Mutating a nanobody against a bacterial cupin domain-containing protein

An exposed β-strand poses a double problem: its backbone needs hydrogen-bond partners, while its side chains and the nearby loops need a surface of matching shape and polarity. The target, a bacterial cupin domain-containing protein, offered such a site. All structures, and all judgments of whether a mutation helped, hurt or preserved binding, were computed rather than measured.

Target sequence: MSHGHVSADWYDQDRDEWVLLVEGGARLSLEGEGEIVLGPGDHLLIPAHVRHRVTWTDPARRTIWLAIHFD

Starting nanobody: QVQLQESGGGLVQPGGSLRLSCAASGLTNSNTKWSWYRQAPGKERELVATTDSETGKEQYADSVKGRFTISRDNAKNTVSLQMNSLKPEDTAVYYCNLQIPGVVIIEFYWGQGTQVTVSS

Predicted starting complex, target first:
């Protein structure tokens, strides 16, 4: 492996997931997409089986997400 | 609120060892993901090592594999990083990161950092 960094596996899940970033900041990578930058109040729907991972959170403060899984 | 405090940094010669520790206060969850990151001057913060209490999985950056070992003590709410065979390239501020997974609410916390300097 010549990636140079520790890589987390992608999350792949059976249910749709709605996420809202409440506090802090984050970058979310969706498979086949670039990174999506999220600030407080930003939200998105991650459909079932769309692979994703959190690639960064704001180091200056805590980061809090709401995550809701549904059919 | 959860607060994280790192300790164990310092000045060490190349080839030496240090053990970093990070203690969480206010932590009531048993299901946690701990990480160590580092930031060298002029560079972005990079992941060094991670451990997940639920899966038991440990991961390391390629640059530290075989030299660094992450470990945790759930009874004391601490994570440690044993750093052996240190190189000047390991010089950085090392930060503890804690992810608390939840059903609806997921939280991420950072410590203030501890300086590690590897120099002859």
């Amino acid at each position: 492996m010549s990636h140079g960094h520790v890589s987390a596996d992608w999350y792949d899940q059976d249910r749709d997931e709605w996420v809202l970033l409440v506090e802090g900041g984050a970058r979310l990578s969706l498979e086949g997409e670039g990174e999506i930058v999220l600030g407080p109040g930003d939200h998105l729907l991650i459909p079932a089986h769309v692979r994703h991972r959190v690639t960064w959170t704001d180091p200056a403060r805590r980061t809090i997400w709401l995550a809701i899984h549904f059919d | 609120q959860v607060q994280l405090q790192e300790s164990g940094g310092g000045l060490v010669q190349p080839g030496g060892s240090l053990r970093l520790s990070c203690a969480a206060s206010g932590l009531t969850n048993s299901n946690t993901k701990w990480s160590w990151y580092r930031q060298a001057p002029g560079k972005e913060r990079e992941l060094v090592a991670t451990t997940d209490s639920e899966t038991g999985k440990e991961q390391y950056a390629d640059s530290v594999k075989g030299r660094f070992t992450i470990s945790r003590d759930n009874a004391k709410n601490t994570v440690s990083l044993q750093m052996n065979s240190l190189k000047p390239e390991d010089t950085a501020v090392y930060y503890c990161n804690l992810q608390i997974p939840g059903v609806v609410i997921i939280e991420f916390y950072w410590g203030q950092g501890t300086q590690v300097t590897v120099s002859s």

Residues are numbered sequentially along each chain, without an antibody scheme. Initially, the nanobody's CDR3 ran alongside a target strand, with V104, I106 and F108 making backbone hydrogen bonds to target A67, W65 and T63, respectively. Each step mutated the working design, meaning the best one so far.

Step 1, Y109F in CDR3, gave a poorer predicted binder and was dropped. The tyrosine had rested against target R62, and without its hydroxyl the nanobody could not be placed with confidence. The hydroxyl had shown no hydrogen bond to the target, so the contacts did not explain the loss.

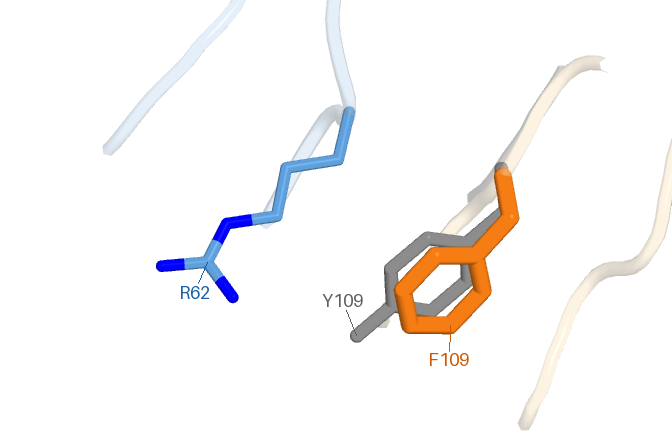
Y109F overlaid on the earlier pose, with the old side chain gray, the new one orange and target R62 blue. The close-ups each come from a single predicted structure, whose polar contacts are dashed; only those that persist from model to model count as bonds in the text.

With Q99H in CDR3, step 2 sent computed binding up, and the mutation was kept. Glutamine had no stable partner, and histidine only grazed target Y11. The gains lay elsewhere: framework Y37 met target H5 and hydrogen-bonded to the backbone of target V6, while nanobody Q59 bonded to target D9. The ring may have helped settle the nanobody against the target's N-terminal loop.

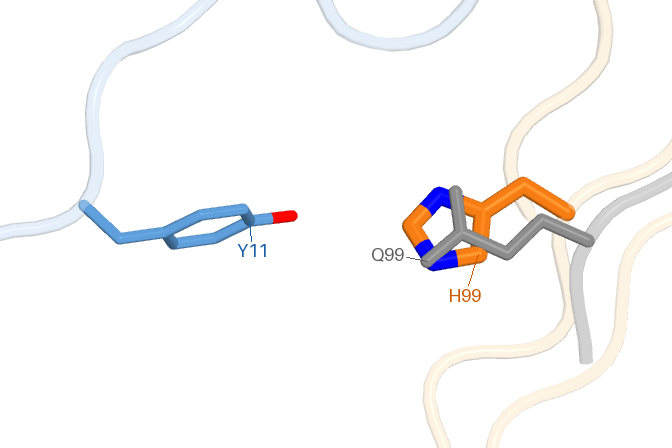
Q99H beside target Y11.

Step 3 tried I106W in CDR3, and computed binding fell sharply. Isoleucine had both paired with the backbone of target W65 and packed against that residue, whereas the variant had no reliable pose. The indole was probably too bulky for this place along the strand, and isoleucine stayed.

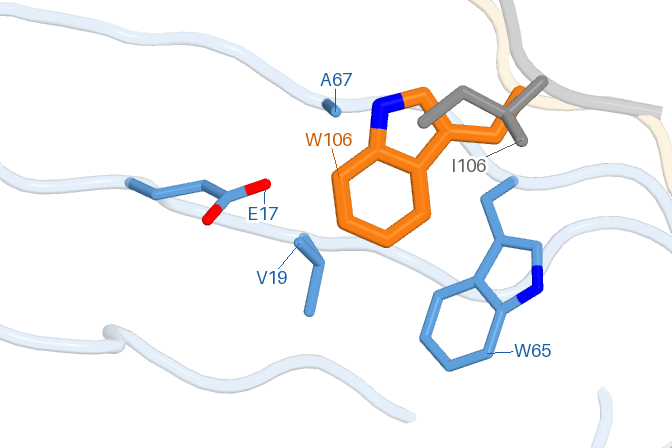
I106W among target E17, V19, W65 and A67.

P101R, the CDR3 mutation of step 4, made a better predicted binder and joined the working design. Proline had made no lasting contact and arginine merely brushed target Y11, but the pose moved. A salt bridge to target D9 passed from nanobody K57 to K33, framework W110 gained a hydrogen bond to the backbone of target T57, and nanobody Y37 left target H5. Removing proline may have freed the loop to sit differently.

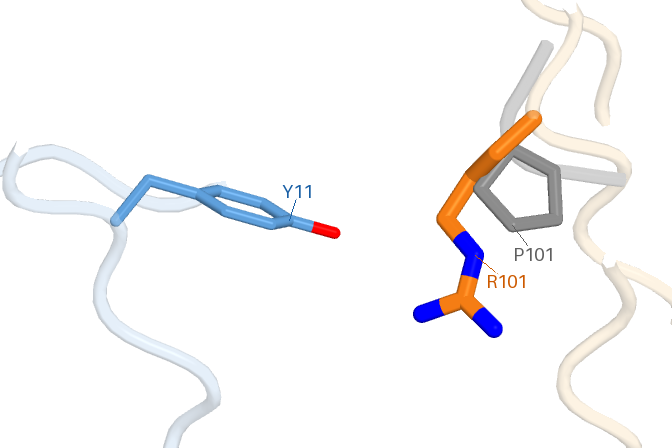
P101R near target Y11.

Step 5 repeated Y109F on this new background and produced a far poorer predicted binder, which was discarded. Tyrosine had still been lying against target R62, and phenylalanine again left the pose uncertain. The preference for tyrosine thus held in two backgrounds.

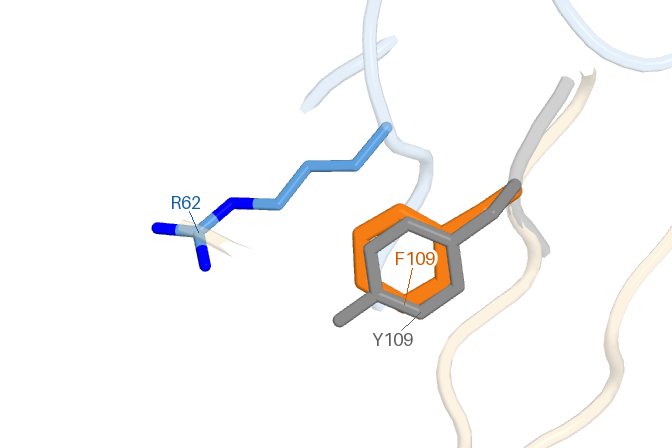
Y109F next to target R62.

In step 6, Q59T in CDR2 left computed binding about level and was not adopted. The shorter threonine lost glutamine's contact with target V6. As the pose shifted, nanobody K57 regained its salt bridge with target D9 and W110 lost its bond to the target T57 backbone, changes that may have offset each other.

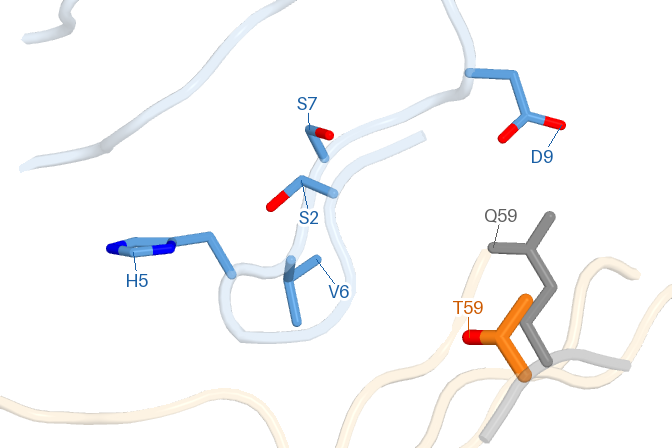
Q59T with target S2, H5, V6, S7 and D9.

Step 7 combined R101G + I106A in CDR3, and computed binding dropped steeply, so neither was kept. Arginine had only skimmed target Y11 and isoleucine had leaned on target W65; the variant had no dependable placement. A looser loop or thinner packing could have been responsible, but the two effects were not separated.

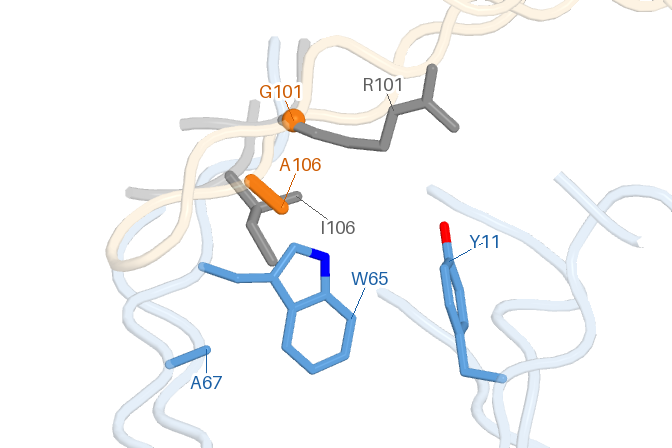
R101G + I106A with target Y11, W65 and A67.

E107V in CDR3, step 8, gave a much poorer predicted binder and was rejected. Glutamate had scarcely reached target T63 and I64. Valine did pack against I64, but the pose shifted and nanobody W110 lost its bond to the target T57 backbone. An added hydrophobic contact was not enough here.

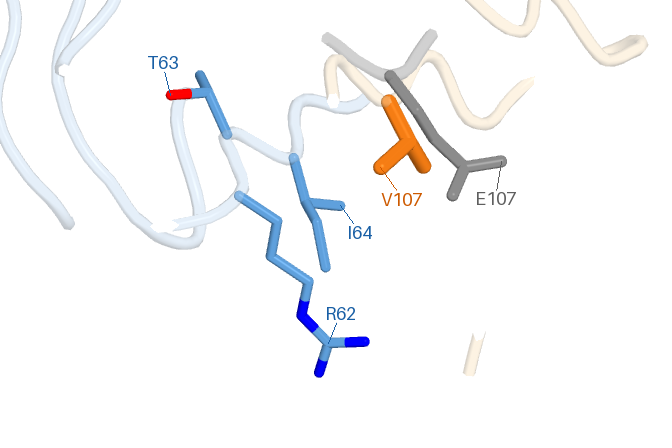
E107V alongside target R62, T63 and I64.

Computed binding also went far down with E107Q in step 9, so glutamate remained. Its faint contacts with target T63 and I64 gave way to an uncertain pose. Because glutamine is similar in size but neutral, both replacements suggested that the negative charge mattered, although E107 showed no salt bridge to the target.

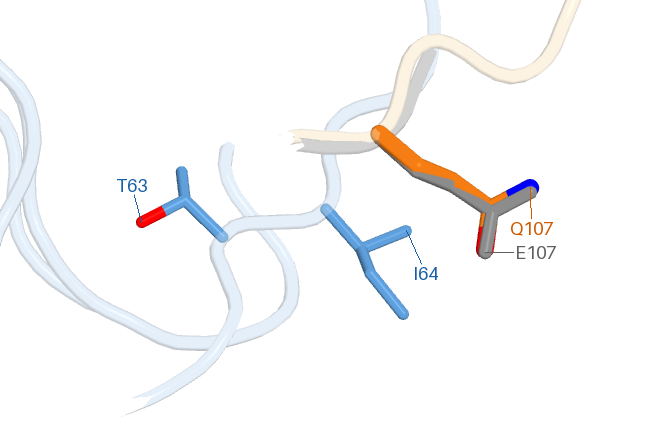
E107Q beside target T63 and I64.

Step 10 introduced I106H + F108L in CDR3, yielding a better predicted binder, and both were carried forward. Histidine preserved the backbone pairing and packing with target W65, and also touched target S2 and hydrogen-bonded to its backbone. Leucine gave up phenylalanine's packing against target V54 and T63, but retained T57, W65 and the T63 backbone bond. Nanobody H99 reached target W65, while the salt bridge from nanobody K33 and the bond from W110 to the target T57 backbone disappeared. A compact polar ring and a smaller hydrophobe may have fitted better between strand and loop, though neither could be credited alone.

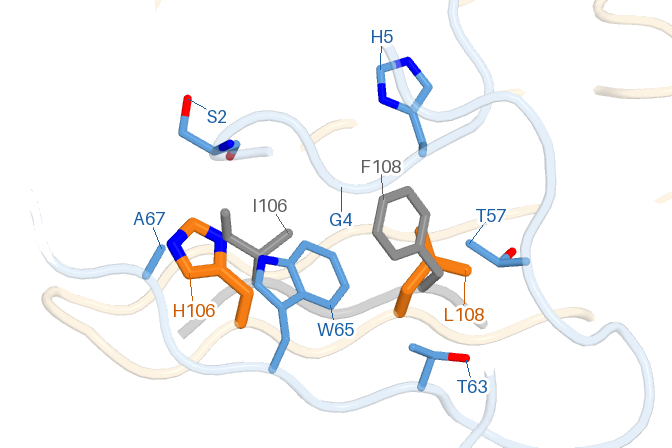
I106H + F108L amid target S2, G4, H5, T57, T63, W65 and A67.

N31D in CDR1, step 11, made no appreciable difference to computed binding and was left out. Neither asparagine nor aspartate held a contact with the target, so the new charge presumably had little to act on.

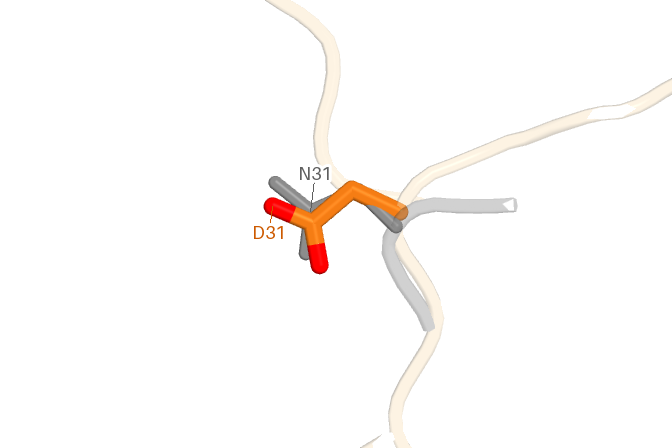
N31D, with no target residue close enough to draw.

Step 12 placed K33I in CDR1; computed binding rose, and this became the working design. Lysine, no longer bridging to target D9, had only grazed target H5. Isoleucine packed against target H3 and H5, and nanobody T50 also met H5. Nanobody H99 gained contact with target S2 and a hydrogen bond to the target G4 backbone. A branched nonpolar side chain probably offered the histidine rings a better surface than a flexible, charged one.

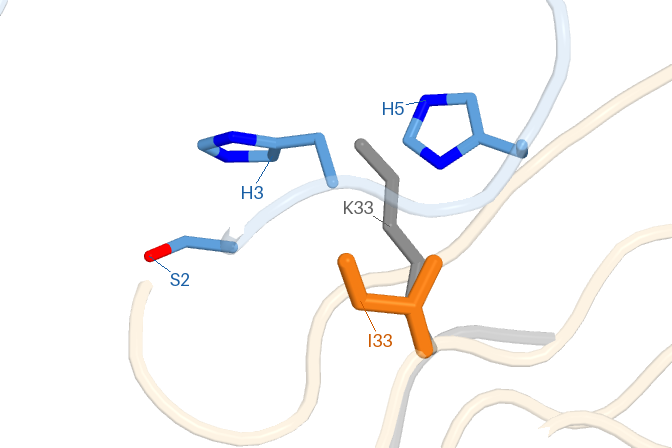
K33I with target S2, H3 and H5.

A far poorer predicted binder came from L108S in step 13, and leucine was retained. Serine kept the backbone bond to target T63 and contact with W65, but lost target G4 and T57. Although nanobody H106 picked up target S2, nanobody T50 and H99 lost contacts with the N-terminal loop. Leucine's nonpolar bulk appeared to support that wider arrangement.

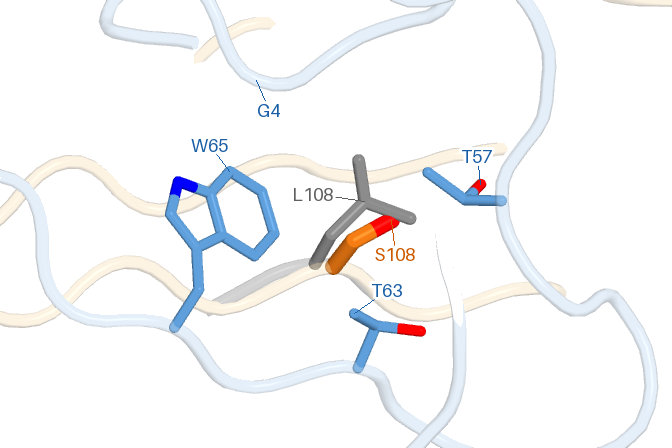
L108S among target G4, T57, T63 and W65.

In step 14, I33T + H106S drove computed binding far down, and the pair was discarded. Threonine hardly reached target H5, where isoleucine had covered H3 and H5, while serine preserved histidine's contacts with target W65. Nanobody T50, H99 and L108 lost their packing against target H5, S2 and G4, respectively. This suggested a weakened hold on the loop, without establishing which mutation caused it.

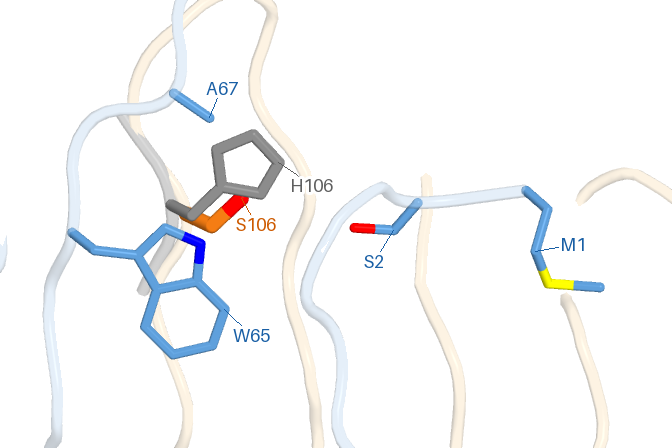
H106S with target M1, S2, W65 and A67.

Step 15, S35R in CDR1, produced a poorer predicted binder and was not kept. Serine had lightly touched target H5, whereas arginine lay against target V6 and hydrogen-bonded to its backbone. However, nanobody I33 lost target H3 and H5, and T50 lost H5 too. The long side chain may have displaced more useful contacts than it made.

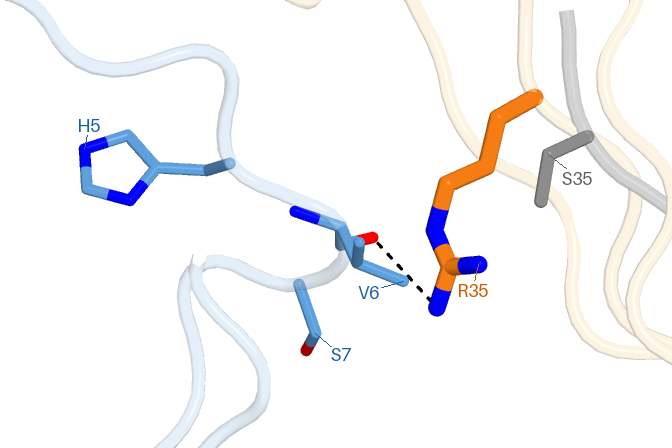
S35R near target H5, V6 and S7.

With L108R in step 16, computed binding fell heavily, so leucine again stayed. Arginine maintained the contacts with target T57, T63 and W65 but lost G4. The pose moved, bringing nanobody E107 against target I64 while separating I33 from target H3 and H5, and Y37 from target V6. Its length and charge probably fitted poorly where strand and loop met.

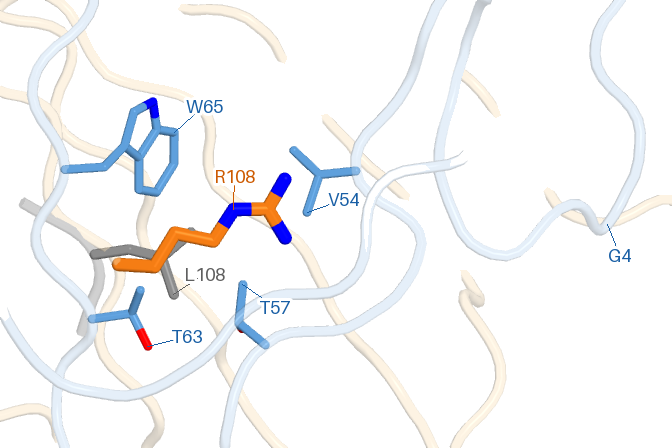
L108R amid target G4, V54, T57, T63 and W65.

S35V in step 17 gave a comparable predicted binder, leaving the working design unchanged. Valine turned serine's faint touch on target H5 into packing, and framework L47 met target S7. In exchange, nanobody T50 came off target H5 and H99 stopped packing against target G4, apparently an even trade.

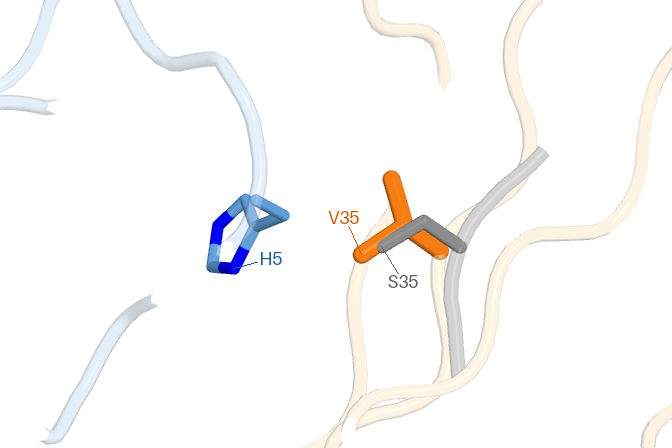
S35V beside target H5.

Step 18 paired S35A + V104I, and computed binding held roughly steady, so neither was adopted. Alanine gave up the marginal contact with target H5. In CDR3, isoleucine reproduced valine's packing against target L66 and backbone bond to A67, consistent with a conservative exchange.

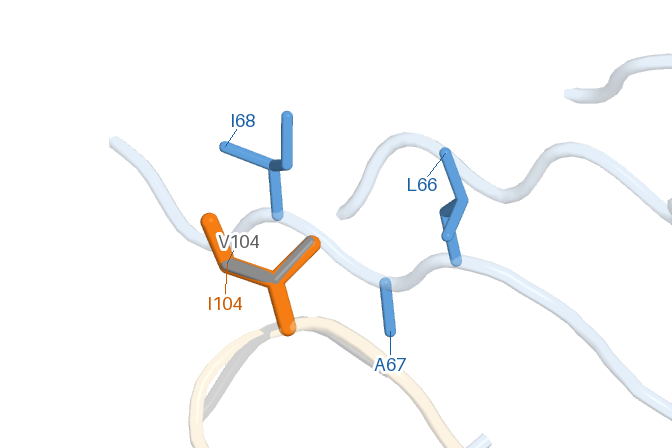
V104I alongside target L66, A67 and I68.

The best design overall was that of step 12, carrying K33I + Q99H + P101R + I106H + F108L. It was a far better predicted binder than the starting nanobody, with a confidently modelled interface.

Final sequence: QVQLQESGGGLVQPGGSLRLSCAASGLTNSNTIWSWYRQAPGKERELVATTDSETGKEQYADSVKGRFTISRDNAKNTVSLQMNSLKPEDTAVYYCNLHIRGVVIHELYWGQGTQVTVSS

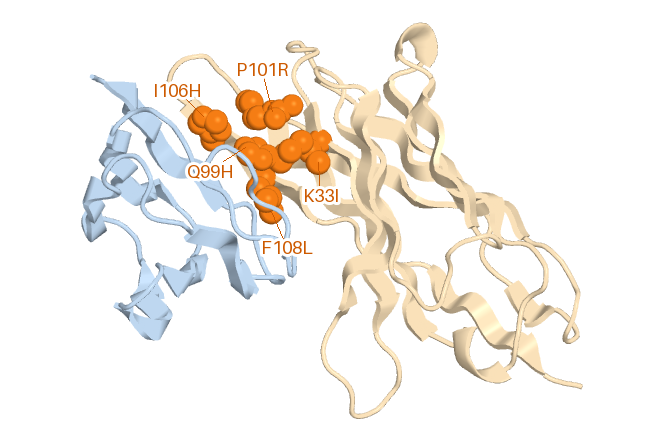
The final complex, with the target pale blue, the nanobody pale orange and the mutated side chains as orange spheres.

The predictions favored a nanobody that held both the target's strand and its N-terminal loop. Along the strand, nanobody positions 104, 106 and 108 supplied backbone pairing, with I105 against target L66, Y109 against target R62 and W110 at target D58 and P59. Valine or isoleucine served at 104, and the preferred pair at 106 and 108 was histidine with leucine. The N-terminal loop was best held by nonpolar I33 together with H99, Y37 and T50, while arginine was favored over proline at 101 despite little direct contact.

The predictions argued against tryptophan at nanobody position 106, serine or arginine at 108, and arginine at 35, where small side chains were tolerated. Small residues at 106 fared badly too, though only tested alongside other mutations. They also favored keeping the charge of E107 and the hydroxyl of Y109, whose value the contacts alone would not have revealed.